# Antibody variants against a DUF2023 protein

The target is a DUF2023 domain-containing protein from Pyramidobacter.

Target sequence: MEVFRHHIYEFKKGLRNLILHTAPLGDVPEIERTLQAQGIAYRLAYLKNGHVNVFFGSSDCIRVLEIIGKNNLCDFTKEEDFILGIMLGYGRLEECRRFISLSPRGAAESCAAD

Starting antibody Fv, numbered sequentially along each chain: VH: QVQLQESGPGLVKPSETLSLTCTVSGFSVSDYNLHWVRQAPGKGLEWLGVIPYAVLTRYNTPFTSRLTISVDTSKNQFSLKLSSVTAADTAVYYCAREDYYAVAHWGQGTLVTVSS VL: EIVLTQSPDFQSVTPKEKVTITCRASQSVSYYLHWYQQKPDQSPKLLIKHAFTLASGIPSRFSGSGSGTDFTLTINSLEAEDAATYYCQQMNEYPQTFGQGTKLEIK

Modelled complex:
């Protein structure tokens, strides 16, 4: 929960437009309550390991994720993955290099590792 | 304060197009995922489709050739058109708003009967 | 598409008893499973979202559990007003689908 609160602080300061926070399922009630109380848009992507990826931030960023309509990041196309990286505030040049090389994101930040 | 209300003809002839409008208040149709669901008399709920944020529609498989869901942001309404109807399309039709990834706000429903 | 099978189709129950309704998915829906209550001549009402989260304004006697393919709705102390038809819905993938429904009646 401390990391989650730091992420909210960063969003509120305008440092990031979309945040990905990975949490255990037990944190979901407080996370949802906090985001709803502050009017912050979010999307929950549940993982098999009893964790959840919480995407939150700008409503436009969340709308892009909803239009993609995929709960599993492993199912993202390379174009969708590039869009996600830009929204998360990763370095633009780094994301361009990743797109050119077709490299996936790290397993801890992406879909369930098999 | 969130409200959805279906309107349209209660009787439609076979082979014609069923057309319904959902008028909403307390929110903008462009800000939410909006659903149509129907229920034949004495039967279960059947999901028809969704229009996420007034842009990209998704339809239930049997309806992909007959069903159109559209939005009029200037009137704050969204609509359903189902072509080539038969008696099997007789049902109560609901419009609904998705809230936090579940369908949380429902209209009252309107019965549409397909009969000669 | 994902088929949801509820059990039982119908149950006649005594007030104050614990009631359990199940929903089985034909393939994993993760936690993207919701429960609805529908009373006669009324619109459906959301009870539980994402398998276990109680919707706003729903009494605490309702609870949900499960993940993947097997889900349970529990009513811990049935009240007369709980006589209704209950539906599960998956929203893990398109097309979204509902279970066939479970009708509860009061003895």
């Amino acid at each position: 929960m401390e990391v989650f609160r730091h992420h909210i602080y960063e969003f509120k300061k305008g440092l990031r437009n979309l945040i990905l926070h990975t949490a255990p399922l037990g944190d979901v009630p407080e996370i949802e309550r906090t985001l709803q109380a502050q009017g912050i848009a979010y999307r929950l992507a549940y993982l098999k390991n009893g964790h959840v990826n919480v995407f939150f931030g700008s409503s436009d960023c969340i709308r892009v994720l909803e239009i993609i309509g995929k709960n599993n990041l492993c199912d993202f196309t390379k174009e969708e993955d590039f869009i996600l990286g830009i929204m998360l505030g990763y370095g633009r040049l780094e994301e361009c290099r990743r797109f050119i090389s077709l490299s996936p994101r790290g397993a801890a930040e992406s879909c369930a590792a098999d | 304060q969130v409200q959805l209300q279906e309107s349209g003809p209660g009787l439609v002839k076979p082979s014609e197009t069923l057309s319904l409008t959902c008028t909403v208040s307390g929110f903008s149709v462009s800000d939410y995922n909006l659903h149509w669901v129907r229920q034949a008399p004495g039967k279960g709920l059947e999901w028809l489709g969704v229009i996420p944020y007034a842009v990209l529609t998704r339809y239930n498989t049997p309806f992909t050739s007959r069903l159109t869901i559209s939005v009029d942001t200037s009137k704050n309404q969204f609509s359903l058109k189902l072509s080539s109807v038969t008696a099997a399309d007789t049902a109560v039709y609901y419009c609904a708003r998705e809230d936090y990834y579940a369908v949380a706000h429902w209209g009252q429903g309107t019965l549409v009967t397909v009969s000669s | 598409e994902i088929v949801l099978t509820q059990s039982p189709d119908f149950q006649s129950v005594t007030p104050k008893e614990k009631v359990t309704i199940t929903c089985r998915a034909s393939q994993s829906v993760s936690y993207y499973l919701h429960w609805y209550q529908q009373k006669p001549d009324q619109s459906p009402k959301l009870l539980i979202k994402h398998a276990f989260t109680l919707a706003s304004g729903i009494p605490s006697r309702f609870s949900g559990s499960g993940s993947g393919t097997d889900f349970t709705l529990t009513i811990n102390s049935l009240e007369a007003e709980d006589a209704a038809t209950y539906y599960c819905q998956q929203m893990n993938e398109y097309p979204q689908t509902f279970g066939q429904g479970t009708k509860l009646e009061i003895k």

All structures and binding outcomes here are computed, and none has been checked by experiment.

## 1. What do light Y32N and H50D do together?

Light Y32 hydrogen-bonds to the backbone of target L44 and Y46 and rests against Y46 and N71. Light H50 also lies against target Y46 and hydrogen-bonds to it. The variant is predicted to bind far worse, with no reliable placement on the target. Losing both rings around target Y46 is a plausible cause, though neither replacement can be blamed alone.

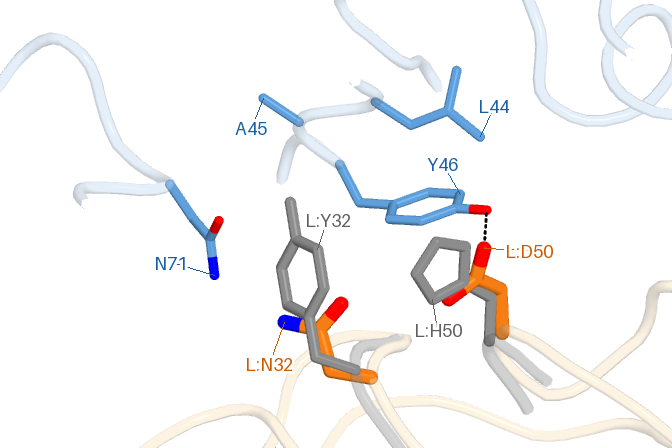
Light Y32N and H50D near target L44, Y46 and N71, with old side chains gray, new ones orange and target residues blue. The close-ups each come from a single predicted structure, whose polar contacts are dashed; a bond that most other predictions lack is treated as absent in the text.

## 2. How do heavy Y100F and light Y32F fare?

Heavy Y100 sits against target Q36 and Y42, while light Y32 bonds to the backbone of target L44 and Y46. Predicted binding is far worse, and the pose is uncertain. Phenylalanine keeps each ring but lacks its hydroxyl, suggesting that at least one of those hydroxyls matters.

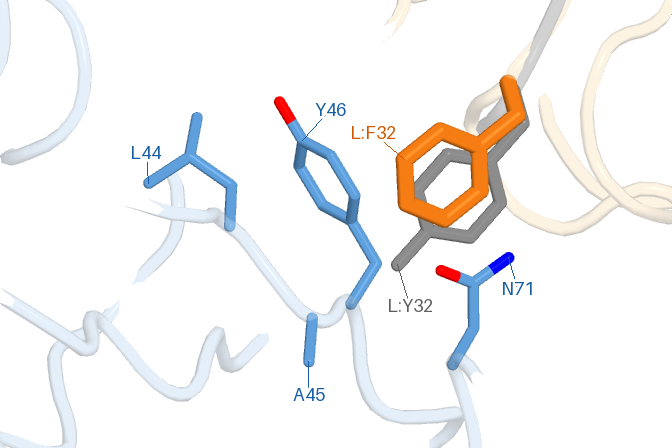
Light Y32F, laid onto the working design's pose, beside target L44, Y46 and N71.

## 3. What happens with light N92Y?

Light N92, in CDR-L3, only grazes target N71. With tyrosine there, the antibody is predicted to bind far worse. No trustworthy pose emerges to explain why, although the large ring may simply lack room.

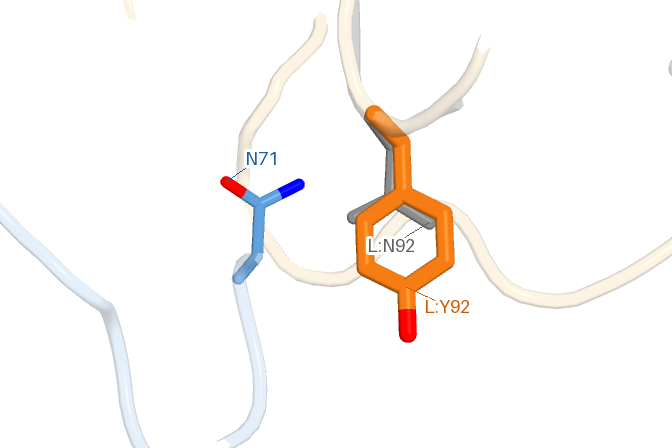
Light N92Y beside target N71.

## 4. What comes of heavy Y100L and Y101V?

In CDR-H3, heavy Y100 contacts target Q36 and Y42. Heavy Y101 lies along target Y42, R43 and E66, hydrogen-bonding to E66 and the Y42 backbone. This pair is predicted to bind far worse and cannot be placed reliably. Leucine and valine offer neither flat rings nor side-chain hydrogen bonds, which may suit this polar patch poorly, but their separate effects are unknown.

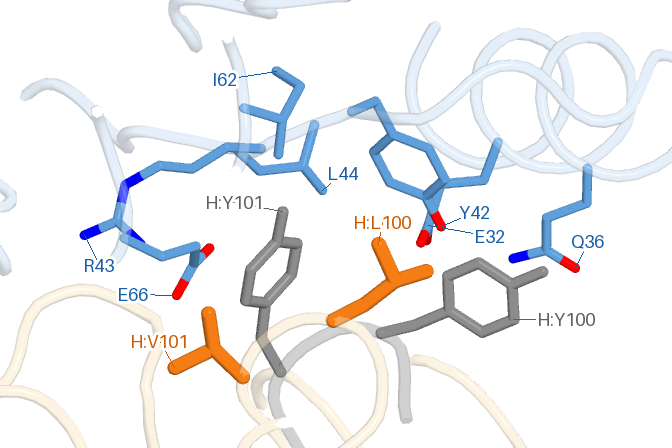
Heavy Y100L and Y101V, laid onto the working design's pose, near target Q36, Y42, R43 and E66.

## 5. How does heavy Y100H work with light H50V?

Heavy Y100 leans on target Q36 and Y42, and light H50, in CDR-L2, touches and hydrogen-bonds to target Y46. The prediction is for far worse binding, without a dependable pose. Valine cannot make the histidine's hydrogen bond, a possible cause, but this variant does not separate the replacements.

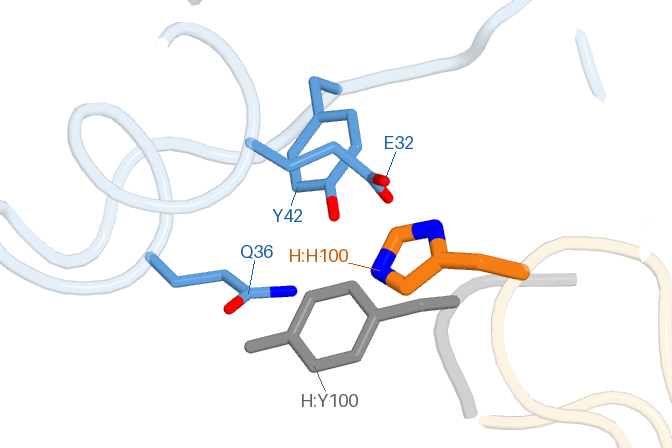
Heavy Y100H near target E32, Q36 and Y42.

## 6. What does light K49S change?

Light K49, a framework residue, forms a salt bridge with target E32. The serine variant is predicted to bind far worse, so the starting antibody remains the working design. The new contacts are uncertain, but serine is short and uncharged, and losing the charge pair is the likely reason.

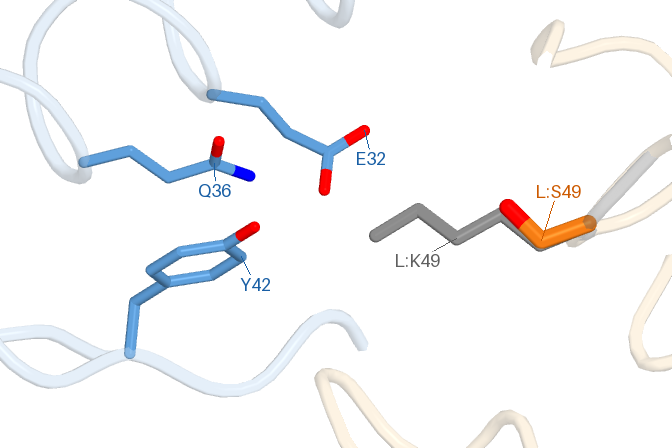
Light K49S, laid onto the working design's pose, near target E32, Q36 and Y42.

## 7. What is the effect of heavy N33Q?

Heavy N33, in CDR-H1, has no consistent contact with the target. This variant is predicted to bind better and becomes the working design. The longer glutamine just reaches target E66, and heavy R58 gains a hydrogen bond to the backbone of target I67. The benefit may therefore be partly indirect, through better seating against this helix.

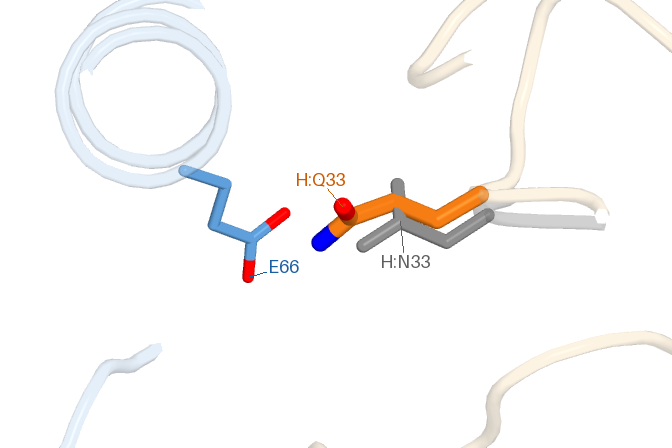
Heavy N33Q beside target E66.

## 8. How does light F52Y fare?

Light F52, in CDR-L2, rests against target Y46. Adding a hydroxyl makes predicted binding far worse, and phenylalanine stays. There is no reliable pose to explain the loss; perhaps the polar group is hard to accommodate at this hydrophobic contact.

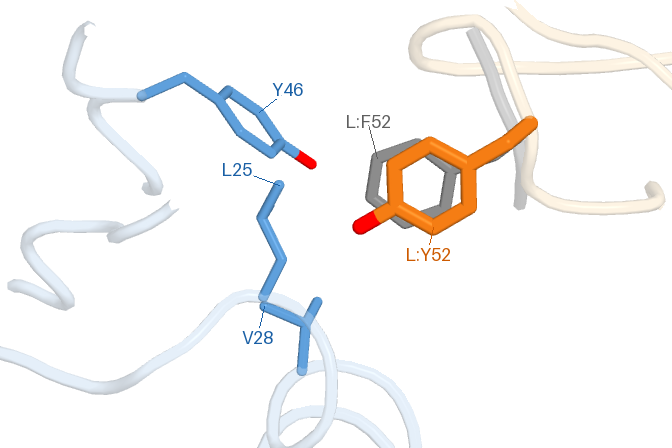
Light F52Y near target L25, V28 and Y46.

## 9. What do heavy L56V and light Q96Y do together?

Neither heavy L56, in CDR-H2, nor light Q96, in CDR-L3, touches the target consistently. The pair is predicted to bind better, and both replacements enter the working design. Heavy V56 brushes target I67, while light Y96 still makes no lasting contact. These contacts do not explain the gain or show which replacement supplies it.

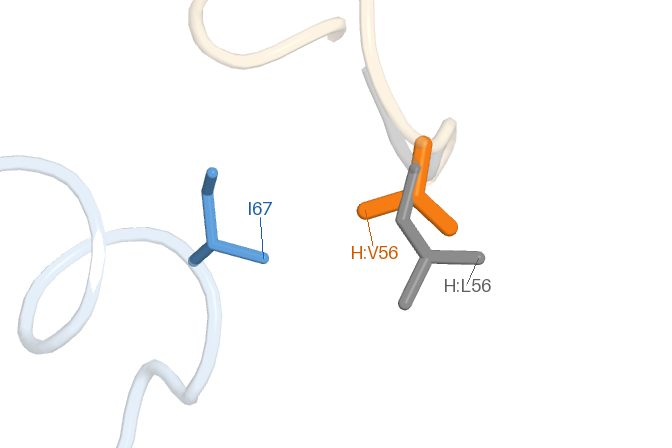
Heavy L56V beside target I67.

## 10. What happens with heavy Y101Q?

Heavy Y101 spans target Y42, R43 and E66, with hydrogen bonds to E66 and the Y42 backbone. With glutamine instead, the antibody is predicted to bind far better, and the replacement is carried forward.

Heavy Q101 lies against target R43 and L44 and hydrogen-bonds to the L44 backbone, while light F52 loses a contact with target L25. A flexible amide probably matches the backbone of this strand better than the bulky tyrosine does. The valine tried earlier has no such bonding group.

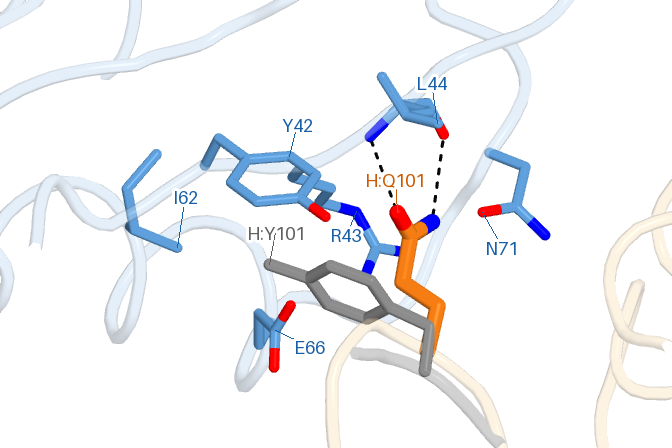
Heavy Y101Q near target Y42, R43, L44 and E66.

## 11. What does heavy Q33K change?

In the working design, heavy Q33 now hydrogen-bonds to target E66. The lysine variant is predicted to bind about as well, so glutamine stays. Heavy K33 lies against target E66 and forms a salt bridge with it, but also approaches the positive target R43. Attraction and repulsion may roughly cancel.

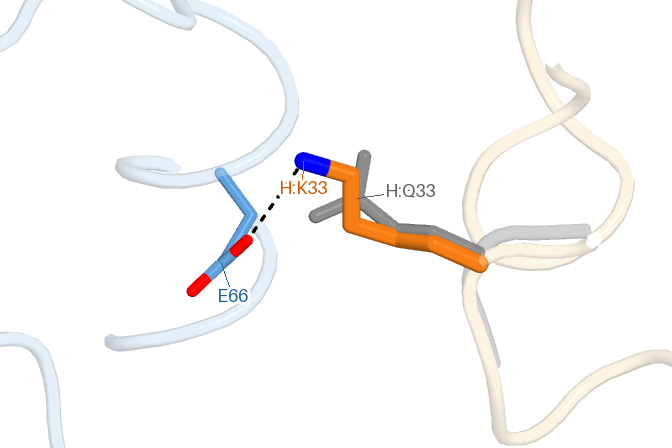
Heavy Q33K beside target E66.

## 12. What does heavy Y100H do on its own?

Heavy Y100 still rests on target Q36 and Y42. Predicted binding is essentially unchanged, and the working design keeps tyrosine. Histidine preserves those contacts and adds a hydrogen bond to target Y42, so a smaller polar ring seems sufficient. This points toward light H50V as the problem in variant 5, although the surrounding design has since changed.

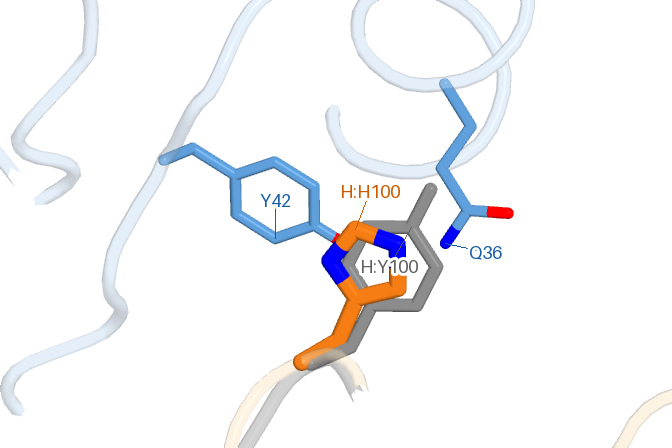
Heavy Y100H beside target Q36 and Y42.

## 13. What comes of heavy Y53E and light Y94N?

Heavy Y53, in CDR-H2, covers target R63, E66 and I67 and hydrogen-bonds to E66. Light Y94, in CDR-L3, only skims target G69. The variant is predicted to bind worse and is set aside.

Heavy E53 merely grazes target I67, and light N94 has no stable contact. Target R63 trades its salt bridge with heavy D31 for hydrogen bonds to heavy Q33 and the backbone of heavy S30 and Y32. Heavy Q33 loses its bond to target E66, and heavy V55 its contact with target I67. Replacing a ring with an acid near target E66 may unsettle this patch, though the light replacement could also contribute.

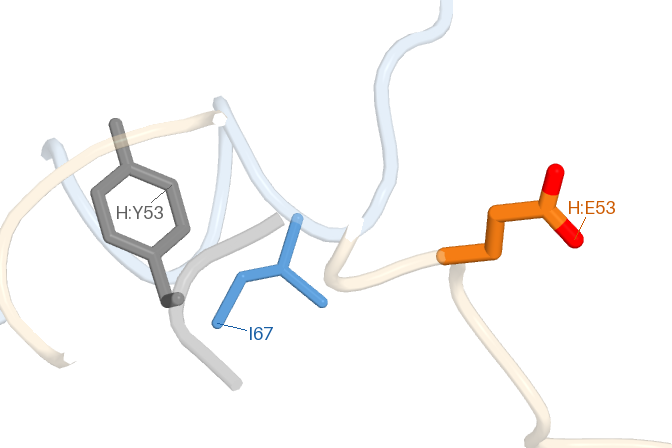
Heavy Y53E beside target I67, with the working design laid onto the variant's pose.

## 14. How does heavy Y53Q fare?

This replacement alone removes the heavy Y53 ring from target R63, E66 and I67. Binding is predicted to be worse, so tyrosine remains. Heavy Q53 touches and hydrogen-bonds to target R63 only. Heavy Q33 now rests on target E66 without its hydrogen bond, and light N92 loses a hydrogen bond to target N71. Heavy E98 is no longer close to the like-charged target E66, but that relief apparently cannot offset losing the ring's broad coverage of the helix.

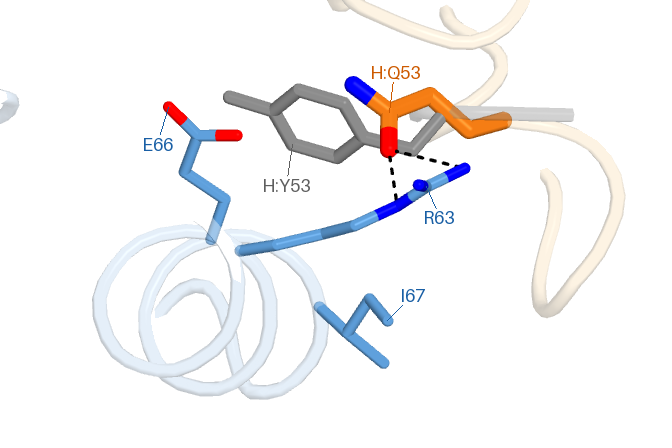
Heavy Y53Q near target R63, E66 and I67.

## 15. What is the effect of heavy D31Q?

Heavy D31, in CDR-H1, forms a salt bridge with target R63. The variant is predicted to bind about the same, and aspartate is retained. Glutamine makes only glancing contact with target R63, suggesting that this salt bridge brings little net benefit.

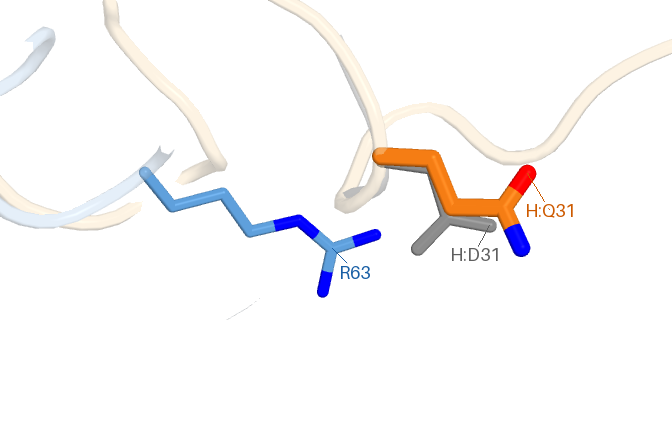
Heavy D31Q beside target R63.

## What does this target want from a binder?

The best design carries heavy N33Q, L56V and Y101Q with light Q96Y. It has a confidently modelled interface and is predicted to bind far better than the start.

Its sequence: VH: QVQLQESGPGLVKPSETLSLTCTVSGFSVSDYQLHWVRQAPGKGLEWLGVIPYAVVTRYNTPFTSRLTISVDTSKNQFSLKLSSVTAADTAVYYCAREDYQAVAHWGQGTLVTVSS VL: EIVLTQSPDFQSVTPKEKVTITCRASQSVSYYLHWYQQKPDQSPKLLIKHAFTLASGIPSRFSGSGSGTDFTLTINSLEAEDAATYYCQQMNEYPYTFGQGTKLEIK

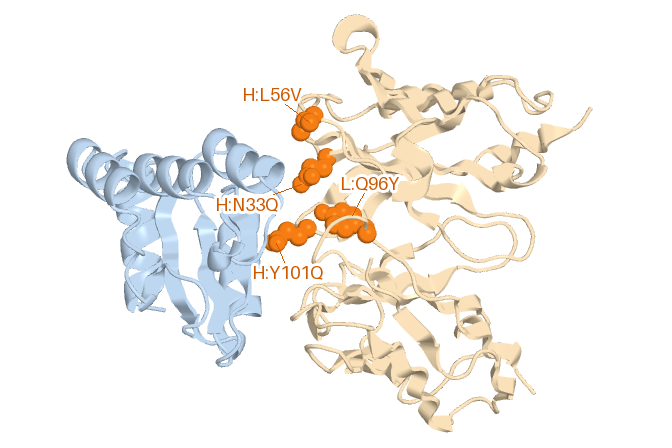
The whole final complex, with the target pale blue, the binder pale orange and side chains that differ from the start as orange spheres.

The predictions favor hydrogen bonds to the backbone of the target's Y42 to Y46 strand, supplied by glutamine at heavy 101 and tyrosine at light 32. They also favor rings around target Y46, from light Y31, Y32, H50 and F52, and a positive charge at light 49 facing target E32. Against target Q36 and Y42, either tyrosine or histidine serves at heavy 100.

Along the helix bearing target R63, E66 and I67, they favor a broad tyrosine at heavy 53, with heavy V55 against target I67 and heavy R58 bonding to the backbone of target I67 and I68. Heavy 33 does well with a long polar side chain, glutamine or lysine, while the charge at heavy 31 appears optional.

The predictions argue against serine at light 49, tyrosine at light 52 or 92, and glutamine at heavy 53. Replacing light Y32 or H50, putting an acid at heavy 53, and making heavy 100 and 101 aliphatic also look unfavorable, although that evidence comes only from paired replacements.